Mutating a nanobody against a Bradyrhizobium DUF6894 protein

The target was a DUF6894 domain-containing protein from Bradyrhizobium.

Target sequence: MPLYFFRIRNGRYSGCADQASEFADRDLAWKEMTNVCADMAAGIARKLQENSEWNMELLDEAKEPVFRIRITSETFE

Starting nanobody sequence: QLQLVESGGGLVQAGGSLRLSCTASGRVSNAGWFRQGPGKEREFVASIIISFNIMYYADSVKGRFTISRDNAKNTLYLQMNSLKSEDTAVYYCAKAFFFPPDDDGDIVFDADVWGKGTRVTVSS

Folding the sequences together gives this model.
């Protein structure tokens, strides 16, 4: 089965799994990523600072991004 | 309502090992272990984004404790090796929303469901 990696980026920090995850195809991996994002959404919103962003990325076996969810906050006058 | 039930605590000699379990009544994507020692505040031990295989550990337990899961059983584990008297605490499983530490090493987390805890006593 194909292997995928997940990565979280939060400002300057980047955390990536050391171990790959196995999914039958990338659509299944993407669906799991969106399910995790939905489960975390309230927590992300409570901790997202002004003028910042939060990224969740699905990477292929070569660790190249294939999908990204980005949540940003911006302040305006 | 999501419920988390811990088990596996007990009395163990220093240098010994224990494995804690946490069984969830429903889907949990982000979970962790916390502990509260005598006269101390509750502190972070380990966390996992389950399907992502992203784990984070407190510096005090790195190399000794390992978080893992069994998705078929909806169960999270904490393998505790090389136990020290300082590890004596009530250990809690939590549904936690965590962010990896920033460049300053600050752990950011938020937990909204807690188990009742399981006691670990490490004797010298």
């Amino acid at each position: 089965m194909p292997l995928y990696f997940f990565r979280i980026r939060n400002g300057r920090y980047s955390g990536c799994a050391d171990q790959a995850s196995e999914f039958a195809d990338r659509d299944l991996a993407w669906k799991e990523m969106t399910n995790v994002c939905a489960d975390m959404a309230a927590g992300i919103a409570r901790k997202l600072q002004e003028n910042s962003e939060w990224n969740m990325e699905l990477l292929d076996e070569a660790k190249e991004p294939v999908f990204r969810i980005r949540i940003t906050s911006e302040t305006f006058e | 309502q999501l419920q988390l039930v811990e088990s596996g605590g007990g009395l163990v000699q220093a240098g010994g090992s224990l494995r804690l379990s946490c069984t969830a009544s429903g889907r949990v994507s982000n979970a962790g272990w916390f502990r509260q020692g005598p006269g101390k505040e509750r502190e972070f031990v380990a966390s996992i984004i389950i399907s992502f295989n992203i784990m984070y550990y407190a510096d005090s337990v790195k190399g000794r404790f390992t978080i893992s899961r069994d998705n078929a059983k909806n169960t999270l584990y904490l393998q505790m090796n090389s136990l020290k008297s300082e590890d004596t605490a009530v250990y809690y499983c939590a549904k936690a929303f965590f962010f990896p530490p920033d460049d300053d090493g600050d752990i950011v987390f938020d937990a909204d469901v807690w188990g009742k805890g399981t006691r670990v006593t490490v004797s010298s």

All structures and changes in binding described here were computed, and none was checked by experiment.

The first variant was I49K/S51A/F99N. In the starting binder, I49 lay against target I8, S51 hydrogen-bonded to target S21 and E32, and F99 touched target N10, K47 and W54. Predicted binding was greatly reduced. No reliable pose emerged, so the cause was uncertain, though a charge beside a hydrophobic residue, a lost hydroxyl and a lost aromatic ring could each have contributed.

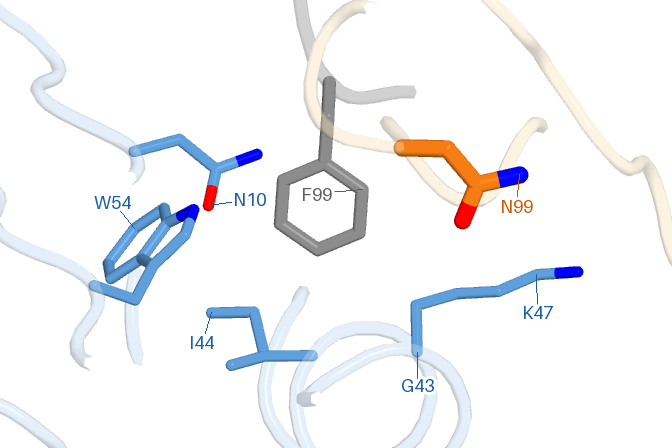
F99N, laid onto the starting pose near target N10, K47 and W54, with the old side chain gray, the new one orange and target residues blue. In every panel, a dashed line is a polar contact in that particular model; the text counts only contacts that most of the models share.

The starting design remained the incumbent, or best design so far, and received I49V/N53M/V108W. I49 had touched target I8, N53 had hydrogen-bonded to target S21, and V108 had rested on target K47. This variant was a poorer predicted binder. It too could not be placed with confidence, leaving no contacts to explain the loss.

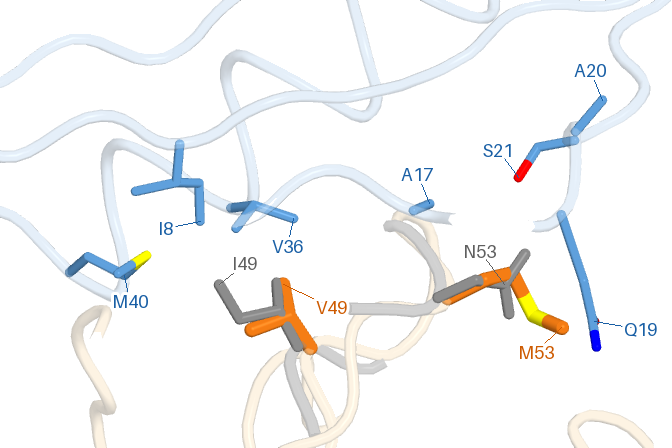
N53M and I49V near target I8, S21 and V36.

I49V/P100V/D106E altered the binder's contacts with target I8 (through I49) and Y13 (through P100), while D106 had no stable partner. Predicted binding was essentially unchanged. V49 only grazed target I8 and V36, V100 met target N10 and Y13, and E106 stayed free. Small losses and gains may have cancelled, and the incumbent stood.

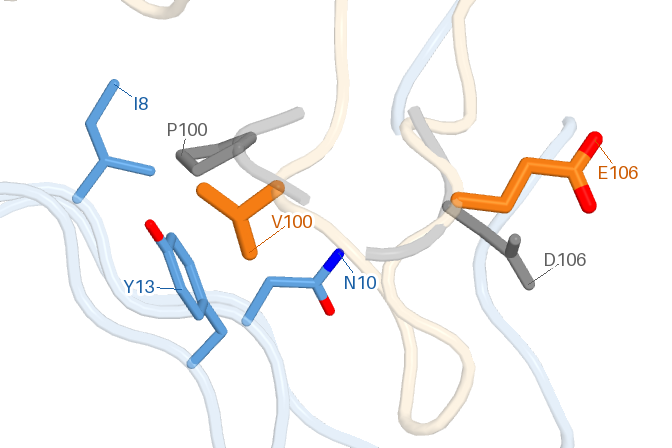
P100V and D106E with target I8, N10 and Y13.

S51E/F52S/K95S replaced the serine bonded to target S21 and E32, the ring lying among target F6, I8, M33, V36 and M56, and the lysine paired with target D39. The result was a much poorer predicted binder, with no dependable pose. Plausible causes included a vacated hydrophobic pocket, a broken salt bridge and repulsion between binder E51 and target E32.

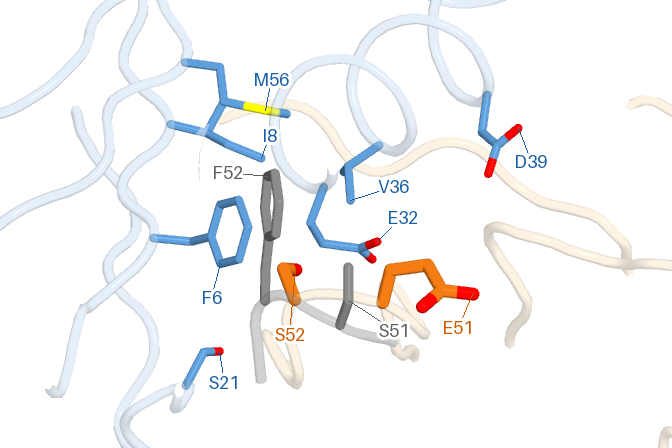
F52S and S51E near target F6, S21, E32 and M56.

N53V alone changed the asparagine that hydrogen-bonded to target S21. Predicted binding was reduced. Valine merely brushed target A17 and Q19, which probably did not repay the loss of the polar amide.

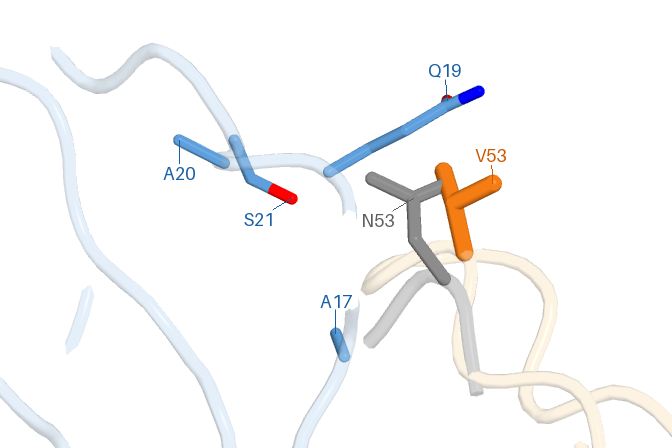
N53V beside target A17, Q19 and S21.

Next came F98V/V108E/D110E. Binder F98 had no lasting contact, V108 and D110 leaned on target K47, and D110 formed a salt bridge with target R46. Predicted binding stayed about the same, and the mutations were not kept. E108 paired with target K47 and E110 with target R46, while binder S29 left target V36. Exposed salt bridges often add little, because water already solvates the charges well.

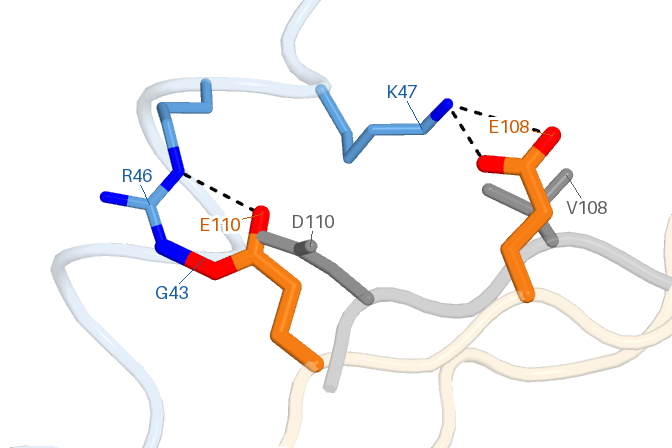
D110E and V108E near target R46 and K47.

S29H replaced a serine that touched target V36 and hydrogen-bonded to target D39. The variant was neither a better nor a poorer predicted binder, and was set aside. Histidine touched both residues without the hydrogen bonds, suggesting that those bonds were dispensable here.

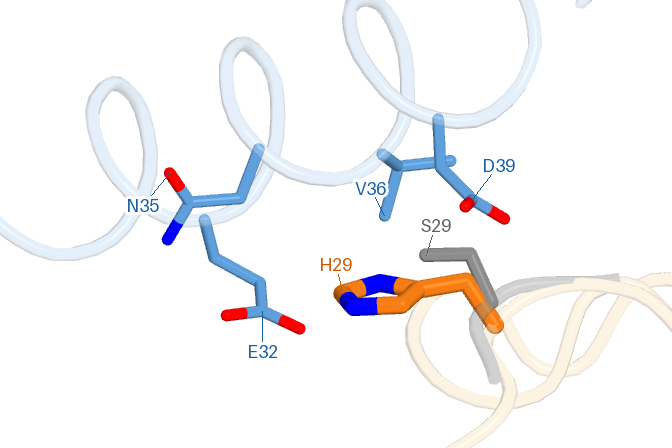
S29H beside target V36 and D39.

I54L exchanged the isoleucine resting on target I8 and A17 for its isomer. Predicted binding improved, and this variant became the incumbent. Leucine kept those neighbours and also reached target F6 and C16. Binder I49 gained target F6 and V36, and binder F52 traded target M56 for F23. Moving the side-chain branch farther from the backbone apparently gave a closer fit to this hydrophobic patch.

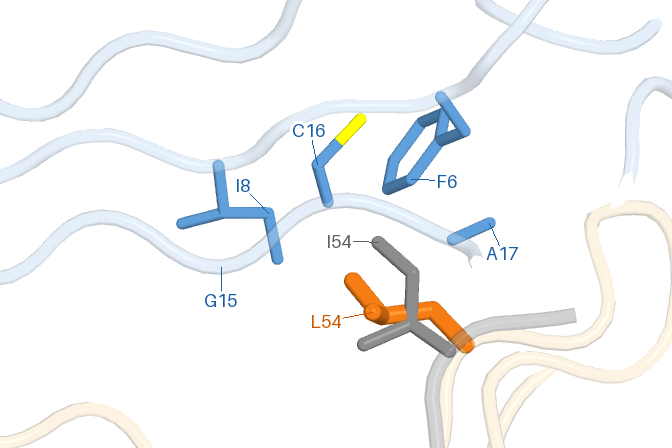
I54L among target F6, I8, C16 and A17.

With L54 carried forward, F98V removed a ring that only skimmed target Y13. Predicted binding was about the same, so F98 stayed. Valine found no steady partner, and binder I49 lost target V36. In this pose the ring seemed to contribute little.

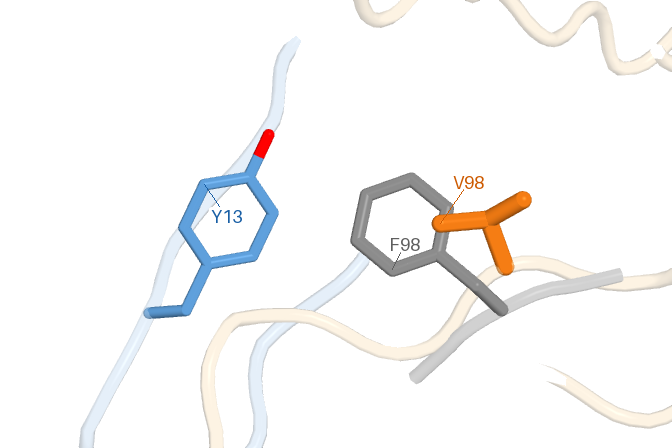
F98V near target Y13.

P100L/D102Y/V108D followed. P100 had touched target Y13 and made a backbone hydrogen bond to target N10, D102 had been free, and V108 had grazed target K47. Again predicted binding was effectively unchanged, and the incumbent held. L100 lay on target N10, Y102 reached target R12, and D108 paired with target K47. Contacts elsewhere were both gained and lost, perhaps evening the balance.

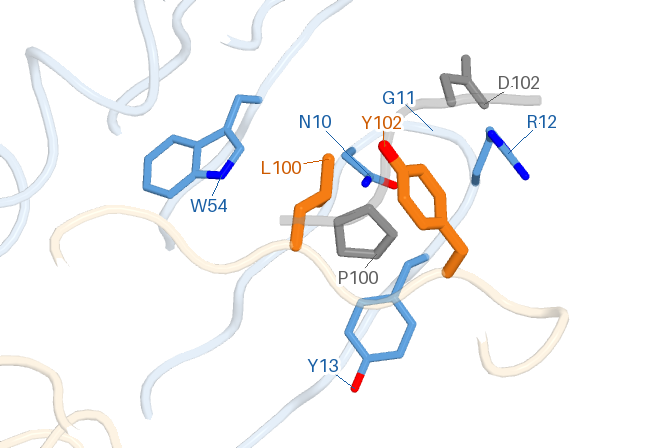
P100L and D102Y near target N10, R12 and Y13.

N30V/P101D/D110E was made on the same incumbent, in which N30 touched target M40, P101 brushed target N10, and D110 paired with target R46 while resting on K47. This was a much better predicted binder and became the incumbent. The pose shifted: V30 stayed on target M40, D101 made a backbone hydrogen bond to target N10, and E110 formed a salt bridge with target K47. Binder F98 now sat among target F6, I8, V36, M40 and W54, and binder F52 regained target M56. Meanwhile S51 lost its bond to target S21, and L54 traded target I8 and C16 for Q19. Burial of F98 may have supplied much of the gain, but no single mutation could be credited.

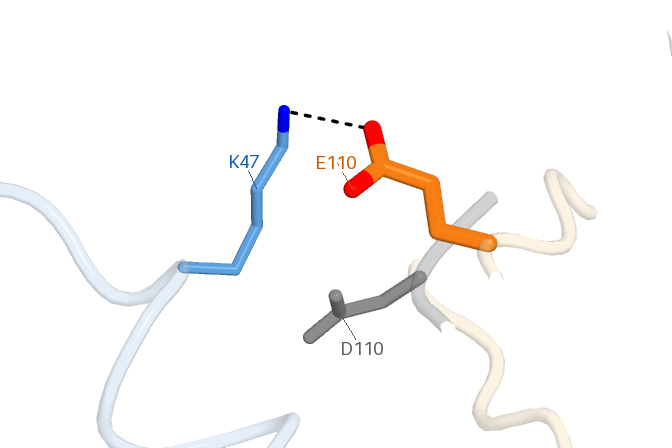
D110E beside target K47, with the previous binder laid onto the variant's pose.

On this background, D112S replaced an aspartate that formed a salt bridge with target R46. Predicted binding was sharply reduced. Serine made no steady contact, and the binder moved, recovering earlier contacts such as L54 with target I8 and C16. The salt bridge therefore seemed to help anchor the newer pose.

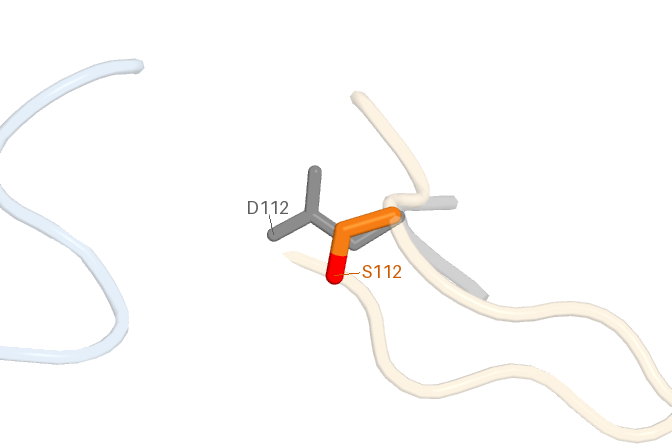
D112S, with the incumbent laid onto the variant's pose and no target residue near enough to draw.

F98H changed the ring now surrounded by target F6, I8, V36, M40 and W54. It gave a poorer predicted binder. Histidine retained target I8 and M40 and a backbone hydrogen bond to W54, but lost the remaining packing. A smaller, more polar ring probably suited this hydrophobic pocket less well.

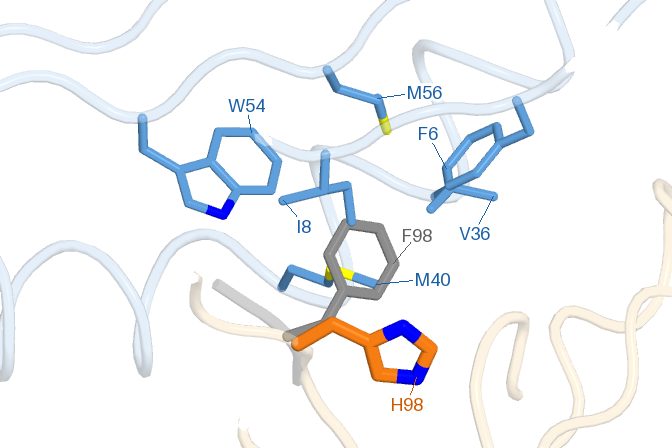
F98H among target F6, I8, V36, M40 and W54.

F98S took the ring out of the same pocket altogether. Predicted binding was greatly reduced. Serine held no stable contact, and the pose shifted, with binder F52 losing target M56 and its backbone bond to target S21. A position that had tolerated valine in the earlier pose now appeared to need a large nonpolar side chain.

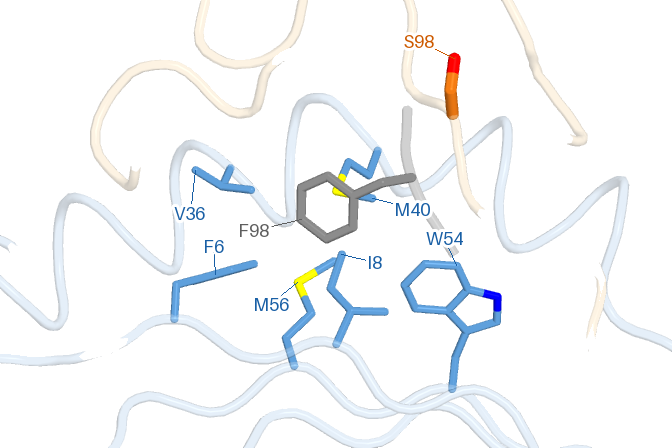
F98S with target F6, I8, V36, M40 and W54.

I49V, this time alone, shortened the side chain resting on target F6. The variant was a far poorer predicted binder. Valine touched target V36 instead, and binder D101 lost its backbone bond to target N10. The mutation had been tolerated within I49V/P100V/D106E, when isoleucine lay on target I8, so the extra carbon may have mattered chiefly for reaching target F6.

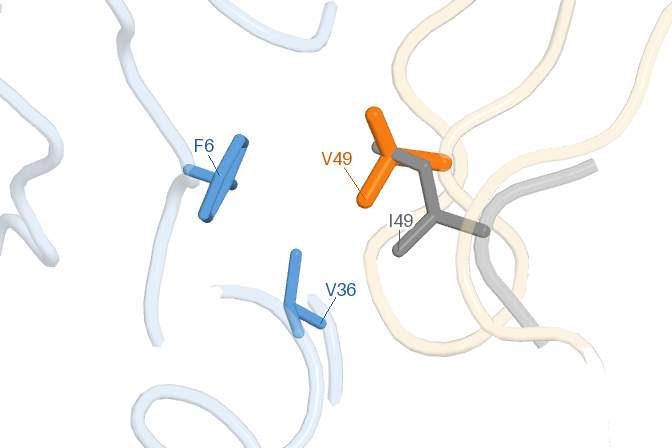
I49V near target F6 and V36.

F52W/F98M/D103W altered both pocket-filling rings and an aspartate that grazed target Y13. F52 had lain among target F6, F23, E32, M33, V36, M56 and L58, and F98 in its pocket by target M40 and W54. Predicted binding was reduced. W52 reached target Y4 and F5 but lost E32, V36 and M56, M98 packed against only target F6 and M40, and W103 remained peripheral. Either pocket may have been less well filled.

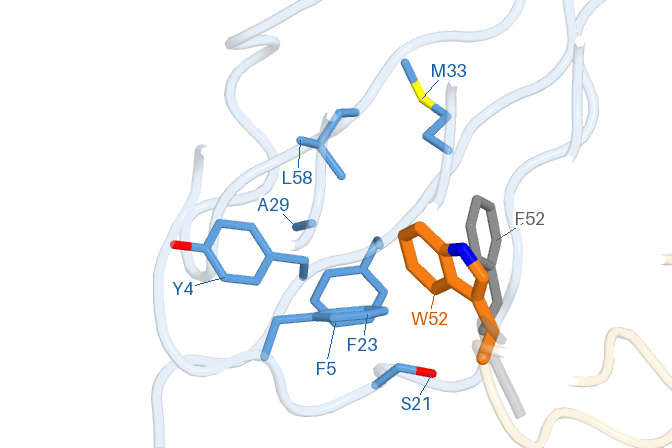
F52W among target Y4, F5, F23, M33 and L58.

I49V/F52W/D103L changed the isoleucine on target F6, the ring beside target M33 and M56, and the aspartate near target Y13. Predicted binding was greatly reduced. V49 moved to target V36, W52 lost target E32, V36 and M56, and L103 scarcely met target Y13. Binder D101 again lost its bond to target N10. Since I49V alone had caused a large loss, it could have accounted for this one.

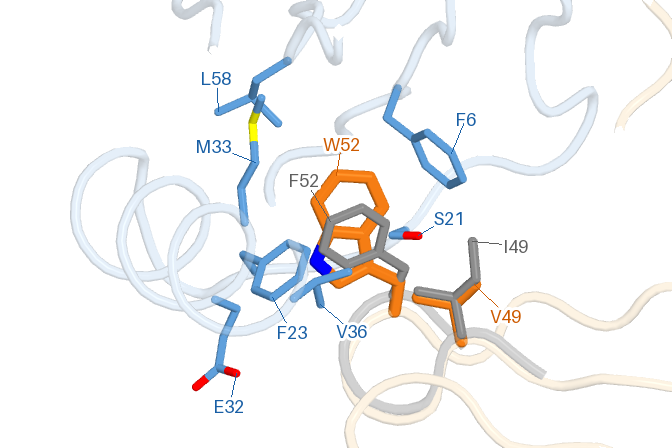
F52W and I49V near target F6, F23, M33 and V36.

The best design overall was N30V/I54L/P101D/D110E, a far better predicted binder than the start, with a confidently modelled interface.

Its sequence: QLQLVESGGGLVQAGGSLRLSCTASGRVSVAGWFRQGPGKEREFVASIIISFNLMYYADSVKGRFTISRDNAKNTLYLQMNSLKSEDTAVYYCAKAFFFPDDDDGDIVFEADVWGKGTRVTVSS

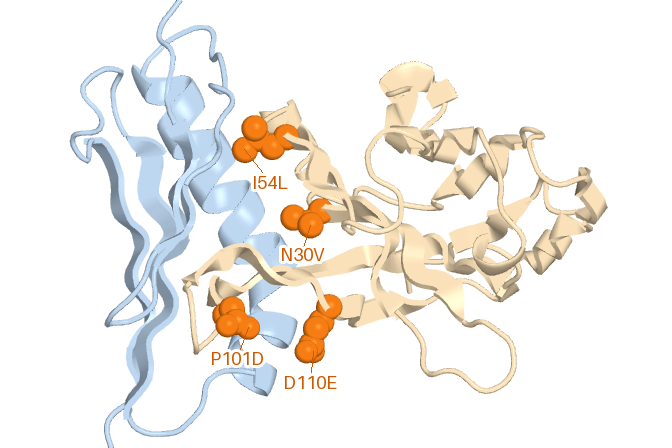
The whole final complex, with the target pale blue, the binder pale orange and the mutated side chains as orange spheres.

The predictions favored a binder that covered the target's hydrophobic surface around F6, I8, M33, V36, M40 and W54 with closely fitting nonpolar side chains: phenylalanines at binder positions 52 and 98, isoleucine at 49 and leucine at 54. Around this core they favored an acid at binder position 112 facing target R46, and the jointly introduced V30, D101 and E110 against target M40, N10 and K47. Binder S51 supplied a hydrogen bond to target E32. In the final pose, the changes to avoid were shortening I49, making F98 smaller or more polar, and removing the charge of D112. Serine or tryptophan at 52 also appeared only in poorer predicted binders, although neither was tested alone.